A histidine stands midway along a target helix, flanked by leucines and beside the exposed edge of a β-sheet. It belongs to a RelE/ParE family toxin of a type II toxin-antitoxin system from an unclassified Alteromonas, possibly a single domain of that protein. Our binder is a 72-residue minibinder with a short strand and two helices. Every structure and every verdict on binding here is computed, and none is measured.

Target: MRLISAKTIKDWGRSQAEKYVLLLHETLLQIANNPDIGRNRPELFEKAKSFPAQKHIVYYWQSESGIEIARILHQRMDSFSAFE

Starting binder: QPFDVDIFLYTLGDEEEIEKNVKALAKALKKTMVEYLGEEGVEEEYIEELKEFFDEVAEAVVKKLKKKLKKQ

This is the structural model for those sequences.
Amino acid sequence: MRLISAKTIKDWGRSQAEKYVLLLHETLLQIANNPDIGRNRPELFEKAKSFPAQKHIVYYWQSESGIEIARILHQRMDSFSAFE
Amino acid sequence: QPFDVDIFLYTLGDEEEIEKNVKALAKALKKTMVEYLGEEGVEEEYIEELKEFFDEVAEAVVKKLKKKLKKQ
């Protein structure tokens, strides 16, 4: 009850943020390993694909050594506003 | 500006590629966060604090991933 300190709250928030970034990283590696899992988005850019990652959407295209990421947008900032 | 594209490469690789990948990811996330929070009217001082916090998070993730790779 009174055992939660400012340090504990900061540590918990940092732990959650680290987990989120790590999960995004692993999703991006998954995409790099198999770029065809994304949805084709030629209306945005030729060869463009998109794939959801946590609360973000990754916009990318395939390259020889992985993927080239054009944008990572929070889902509330989806393609309509970001690419208009 | 609708097409402010921030292209970066994400590759499968060793320790150097992990750090490059995660730092590029963090830069992209900060950019999207700054754009969103600025539109919501969040004060610039708070945005700068969040950018610093996010940099610390990215450094921590890089460190964990490098340590994990070396155990393999």

Q: L65, on the binder's second helix, rests against the target's L22 and that histidine, H25. What does L65K do?

A: It ranks lower than the start. The lysine keeps both contacts and adds a salt bridge to the target's E26. An exposed ion pair competes with water, and it may not repay the loss of a branched, nonpolar side chain.

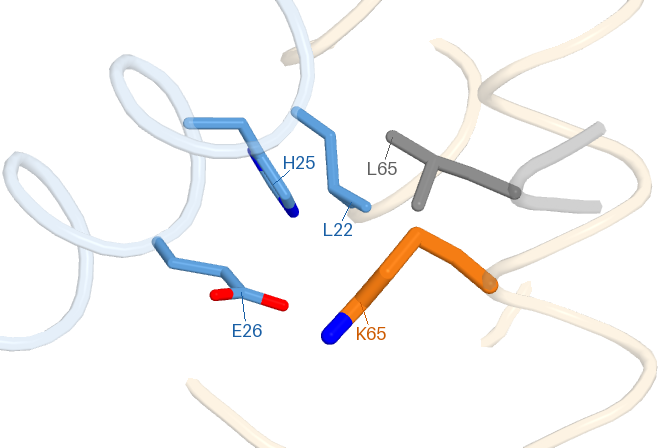
L65K near the target's L22, H25 and E26, with the old side chain gray, the new one orange and target residues blue. These views use one predicted model apiece and draw its polar contacts as dashes; the discussion ignores those that don't recur across predictions.

Q: How does V5N/D6S/F8V/L9V, in the binder's strand and the loop before it, compare with the start?

A: This mutant is expected to be a stronger binder and becomes the running best, carrying all four changes forward. V8 retains the phenylalanine's backbone hydrogen bond and packing with the target's I69. V9 now meets the target's E68, and S6 hydrogen-bonds to it, giving up a backbone bond to A70. N5 lets go of the target's A70, which the binder's F3 picks up along with W61. Valine favors strands, which may help, but no single change can take the credit.

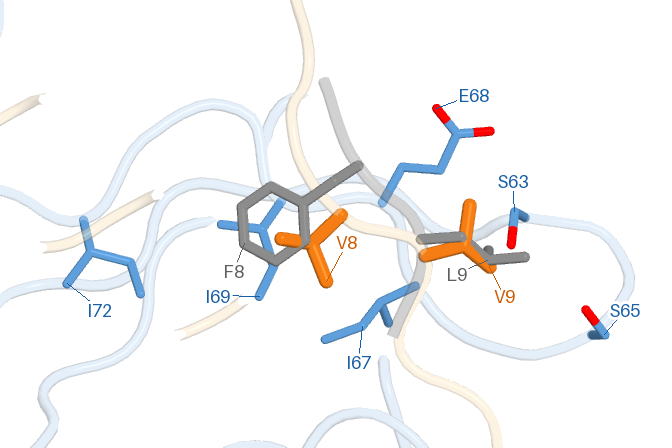
F8V and L9V beside the target's I67, E68 and I69.

Q: What does L65K do in this new background?

A: It ranks far below the running best. The salt bridge to the target's E26 forms again, but now the contact with H25 goes, and the binder's distant F3 leaves the target's F83. Covering the helix surface seems to matter more than pairing a charge beside it.

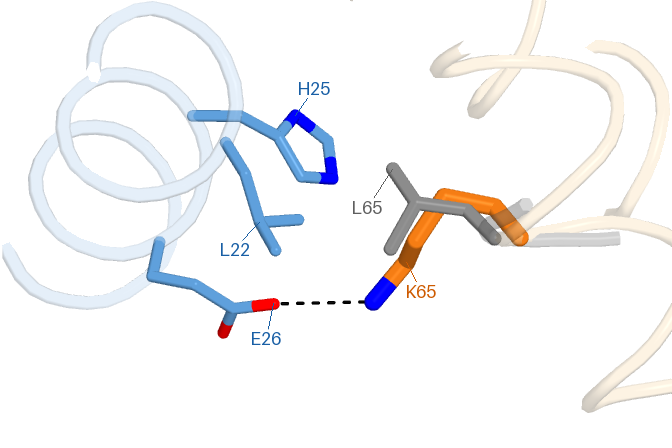
L65K with the target's L22, H25 and E26.

Q: The binder's L25, on its first helix, nestles among the target's L24, H25 and L28. What about L25K?

A: We expect a much weaker binder. The mutant cannot be placed reliably on the target, so there are no new contacts to read. Burying a charge in this largely nonpolar patch is the likely cost.

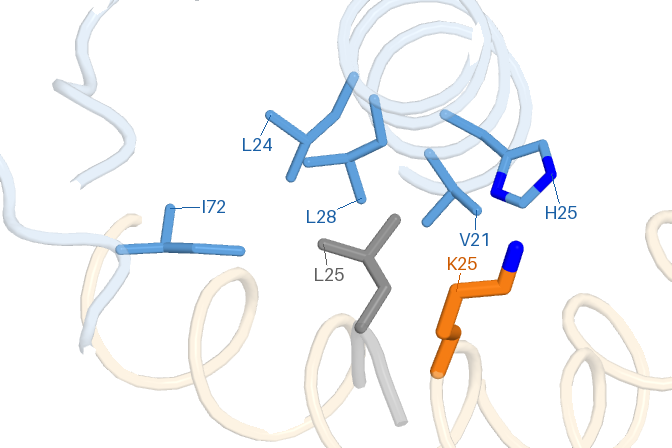
L25K among the target's V21, L24, H25 and L28.

Q: How does Y10E/L12D/E56W/L65I fare?

A: It ranks much lower, and its position on the target is uncertain. In the running best, Y10 hydrogen-bonds to the target's H25 and covers L28, L29, I67 and I69, a surface ill suited to glutamate. The mutant also alters L12, beside the target's N33, removes the acid that pairs with the target's R14, and reshapes position 65. Any of these could contribute.

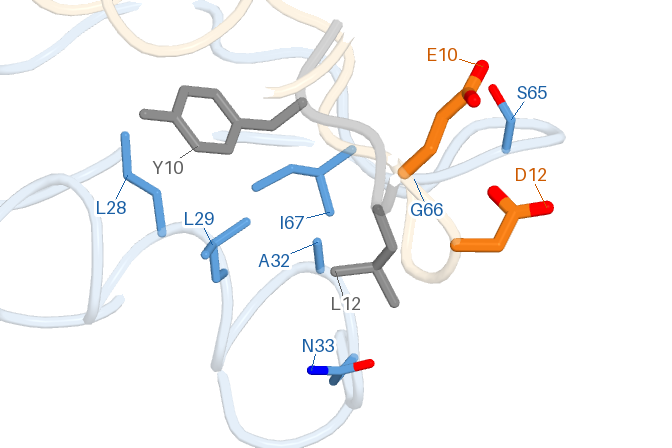
Y10E and L12D, laid onto the earlier design's pose, near the target's L28, L29, N33 and I67.

Q: E35, on the binder's first helix, forms a salt bridge with the target's R71. What happens with E35D?

A: The ranking is about level, and the running best stays. Aspartate is one carbon shorter but still reaches the arginine, which the binder's F3 now touches too. Either acid appears to serve in this background.

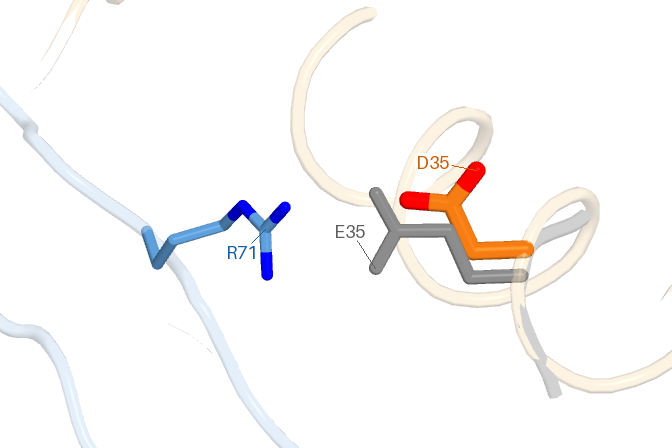
E35D opposite the target's R71.

Q: And Y10F/L12Y/L25M/E56D?

A: A far weaker binder is expected. F10 has no hydroxyl to offer the target's H25, and it only grazes the target's L29 and S65. Y12 finds no lasting partner, and D56 loses the salt bridge to the target's R14. M25 keeps the leucine's contacts and adds the target's V21, so the visible losses lie at the other positions, though that does not clear the methionine.

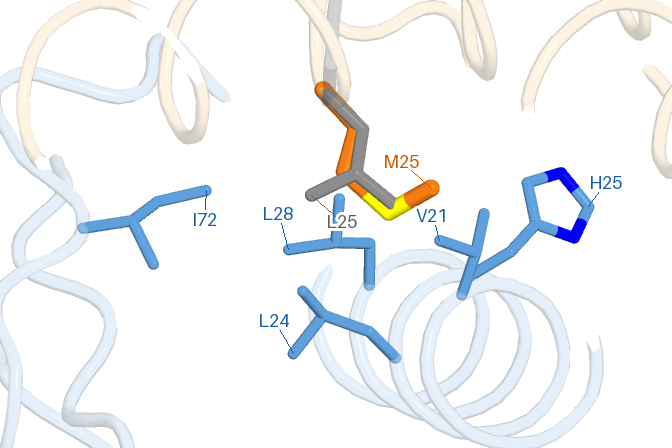
L25M with the target's V21, L24, H25 and L28.

Q: What does L65M, which keeps the position nonpolar, do?

A: It ranks far lower. Methionine stays against the target's H25 but loses L22, and on the binder's first helix A28 and K31 part from the target's I72 and R71. Taken with the lysine mutants, this suggests that leucine's compact, branched shape matters, since lysine and methionine are both long and flexible.

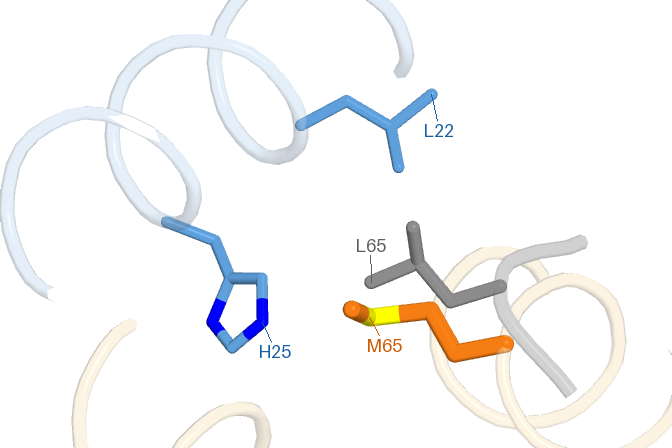
L65M beside the target's L22 and H25.

Q: Where does F3W/Y10H/N21Q/L29Q land?

A: It ranks below the running best. W3 merely brushes the target's W61, where phenylalanine also reached F45, A70 and F83. H10 leaves the leucines and isoleucines for the target's S65, while Q29 trades the target's L24 and H56 for Y20. New hydrogen bonds form, including one from Q21 to the target's H25, but they apparently fail to offset the lost nonpolar packing.

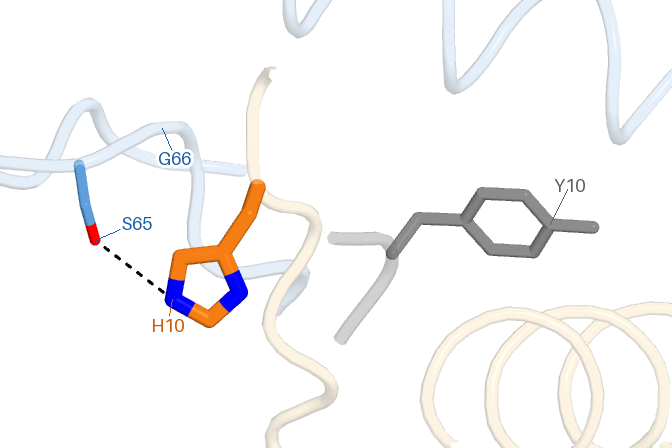
Y10H near the target's S65 and G66, with the old binder laid onto the new pose.

Q: What should we expect of Y10F/L12Y/L25Y/K64I?

A: A much weaker binder, with no dependable predicted placement. A tyrosine at 25 may be too bulky for the space by the target's L24, H25 and L28. However, Y10F and L12Y also appear together in an earlier mutant that ranks far lower, and K64I alters a residue at the fringe of the target's E18 and L22, so the cause stays open.

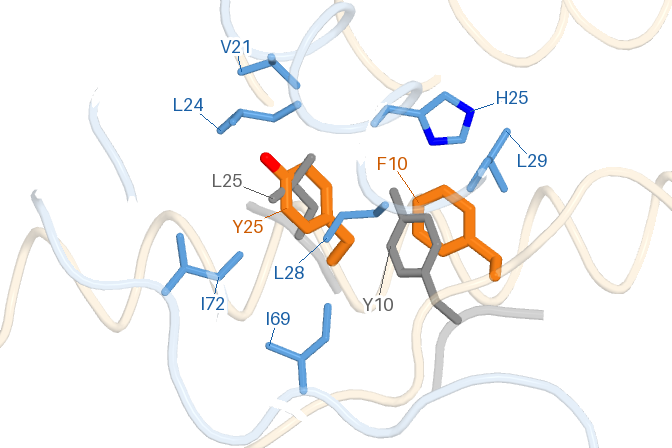
Y10F and L25Y, laid onto the earlier design's pose, around the target's L24, H25, L28 and I69.

Q: How about V8H/T11H/L25N/E35Q?

A: This one ranks far lower, and the prediction settles on no trustworthy arrangement. Polar side chains replace the valine against the target's I69 and the leucine against L24 and L28. Glutamine cannot form the salt bridge to the target's R71, and the threonine beside the target's S65 becomes larger. Lost nonpolar contact is a plausible explanation, but the changes cannot be separated.

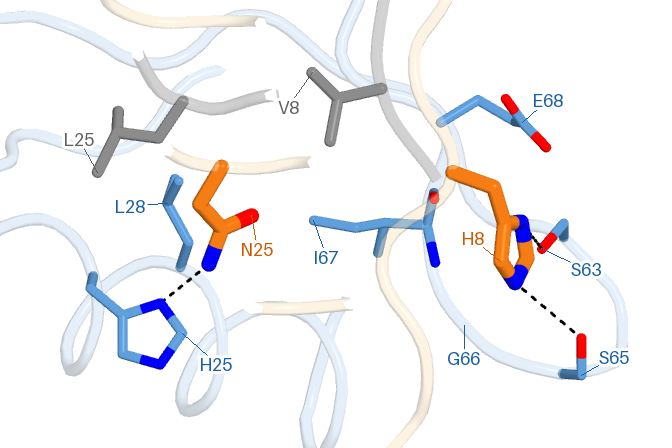
L25N and V8H with the target's H25, L28, I67 and E68.

Q: What comes of F3A/A28W/L29F/E35I?

A: The mutant is expected to be a far weaker binder. A3 loses the whole aromatic patch around the target's F45 and W61, and I35 loses R71. W28 touches the target's I72, as alanine already did, while F29 moves from the target's L24 and H56 to Y20 and V21. The binder's T32 also loses its hydrogen bond to the backbone of the target's I72, perhaps because the larger rings displace the helix.

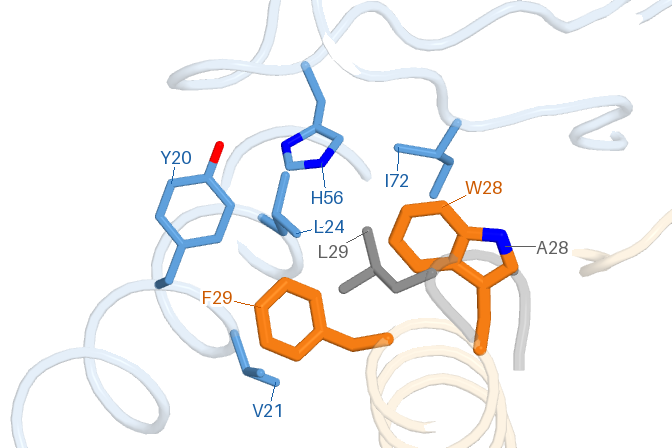
L29F and A28W near the target's Y20, V21, L24, H56 and I72.

Q: F53, on the binder's second helix, lies over the target's R14 and A17. What does F53I do?

A: It ranks lower. Isoleucine keeps the target's R14 but exchanges A17 for K10. The first helix's contacts rearrange too, with the binder's T32 and Y36 gaining the target's H74 and A28 losing I72. A flat ring probably covers the small alanine and the arginine's stem better than isoleucine can.

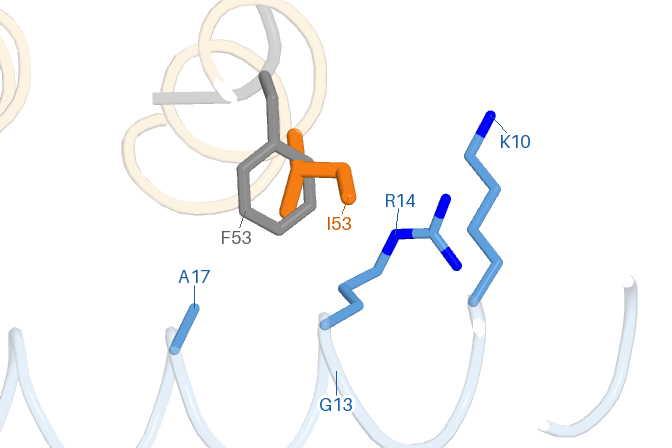
F53I with the target's K10, R14 and A17.

Q: How does F3M/I7E/L29M/L65Y compare?

A: It ranks much lower. M3 fails to hold the target's aromatic patch, and E7 lacks the backbone hydrogen bond that I7 makes to the target's I69. M29 keeps the target's L24 but drops H56, while Y65 preserves the contacts with L22 and H25. The clearest losses are in the binder's opening loop and strand, which may have come loose.

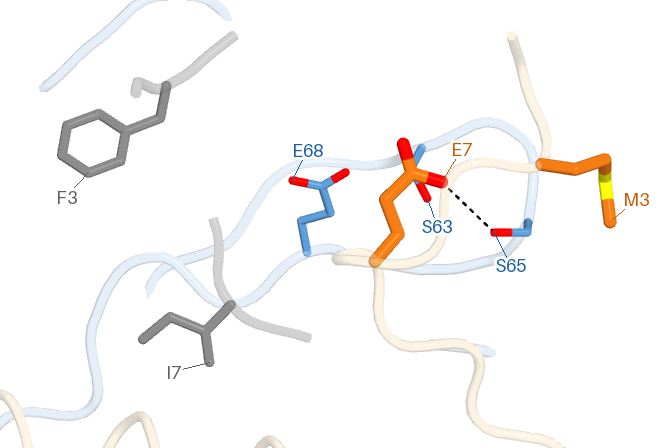
F3M and I7E near the target's S63, S65 and E68, with the old binder laid onto the new pose.

Q: What is the verdict on F3Y/I7F/V9T/Y10Q?

A: It is expected to be a weaker binder. Y3 keeps all the phenylalanine's partners, but the strand does less. F7 lies against the target's E68 without the backbone bond to I69, and T9 and Q10 only skim the surface near the target's A32. With Y10 goes its cover over the target's H25, L28 and L29, a possible source of the drop.

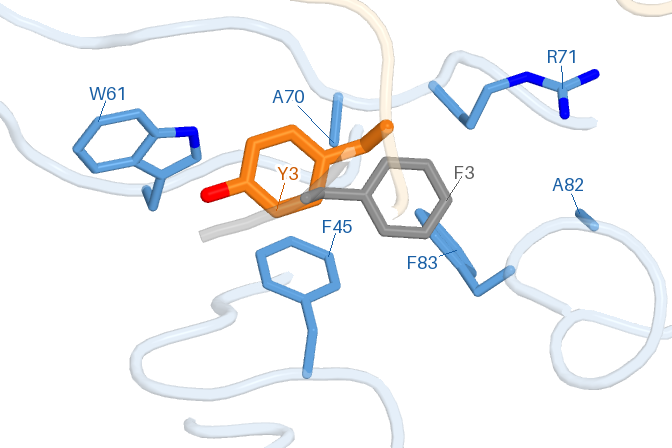
F3Y among the target's F45, W61, A70 and F83.

Q: And I7F by itself?

A: It ranks far higher and becomes the running best. F7 keeps the backbone hydrogen bond to the target's I69 and adds side-chain packing against L28 and I69. The ring seems to fill a nonpolar groove between the target's helix and sheet. The binder's T32 also gains packing with the target's I72 and H74, although E56 loses its salt bridge to the target's R14. The same change sits in the previous mutant, so its benefit evidently depends on the residues around it.

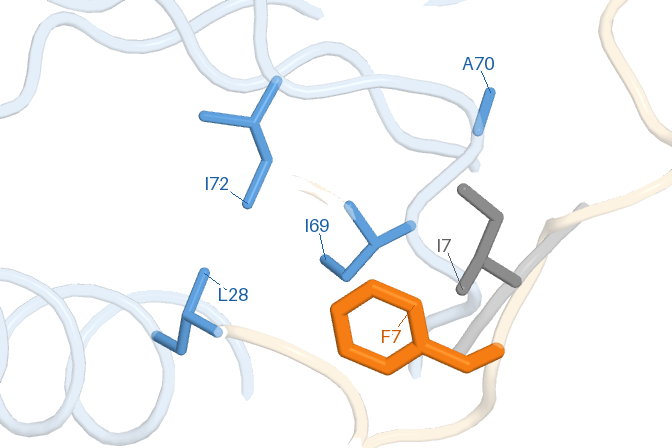
I7F beside the target's L28, I69 and I72.

Q: With F7 in place, what does N5E/V9A/E35D/A60S do?

A: We expect a far weaker binder. In the running best, V9 now lies against the target's L28, A32, I67 and I69 and makes a backbone hydrogen bond to I67. Alanine scarcely reaches this strand, and F7 also slips from the target's L28 and I69. E5 holds nothing, and D35, tolerated earlier, now misses the target's R71. A new hydrogen bond from S60 to the target's E18 does not compensate. Emptying the groove may be the main cost, though no mutant isolates it.

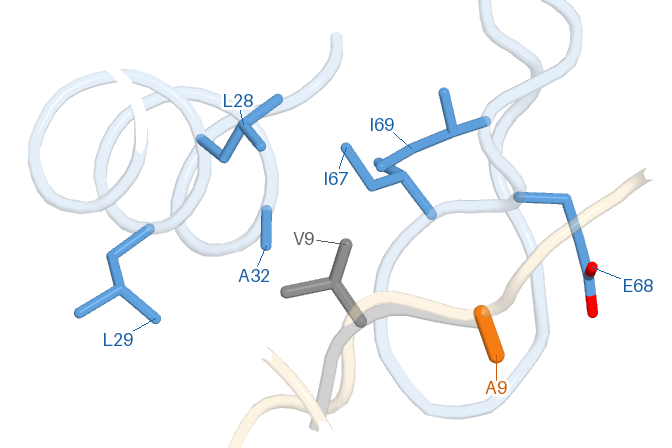
V9A with the target's L28, A32, I67 and I69.

The best design overall is therefore V5N/D6S/I7F/F8V/L9V. It ranks far above the start, and its interface is predicted with confidence.

Final binder: QPFDNSFVVYTLGDEEEIEKNVKALAKALKKTMVEYLGEEGVEEEYIEELKEFFDEVAEAVVKKLKKKLKKQ

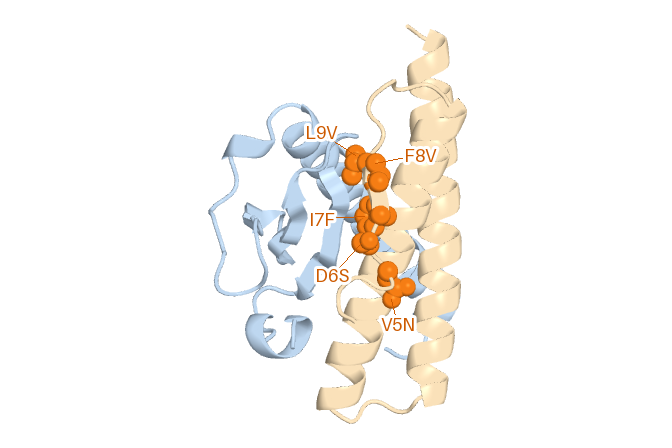
The final complex, with the target pale blue, the binder pale orange and the side chains that differ from the start as orange spheres.

So what does this target want? The predictions favor a strand that pairs with the backbone of the target's I67 and I69 and turns nonpolar side chains toward L28: phenylalanine at binder position 7 and valine at 9. Ahead of the strand, they favor phenylalanine at 3 against the target's F45, W61 and A70, where tyrosine makes similar contacts. Mutants that replace Y10 all rank lower, but it is never changed alone and is not among the final design's main contacts.

On the binder's helices, the predictions favor leucine at 25 against the target's L24, H25 and L28, leucine at 65 against L22 and H25, and phenylalanine at 53 over R14 and A17. Single changes support each of these. The evidence is less direct for leucine at 29, by the target's L24 and H56, and for an acid at 35 that can reach R71. The predictions argue against lysine at 25 or 65, methionine at 65, isoleucine at 53, and giving up close nonpolar packing for an extra surface hydrogen bond or salt bridge.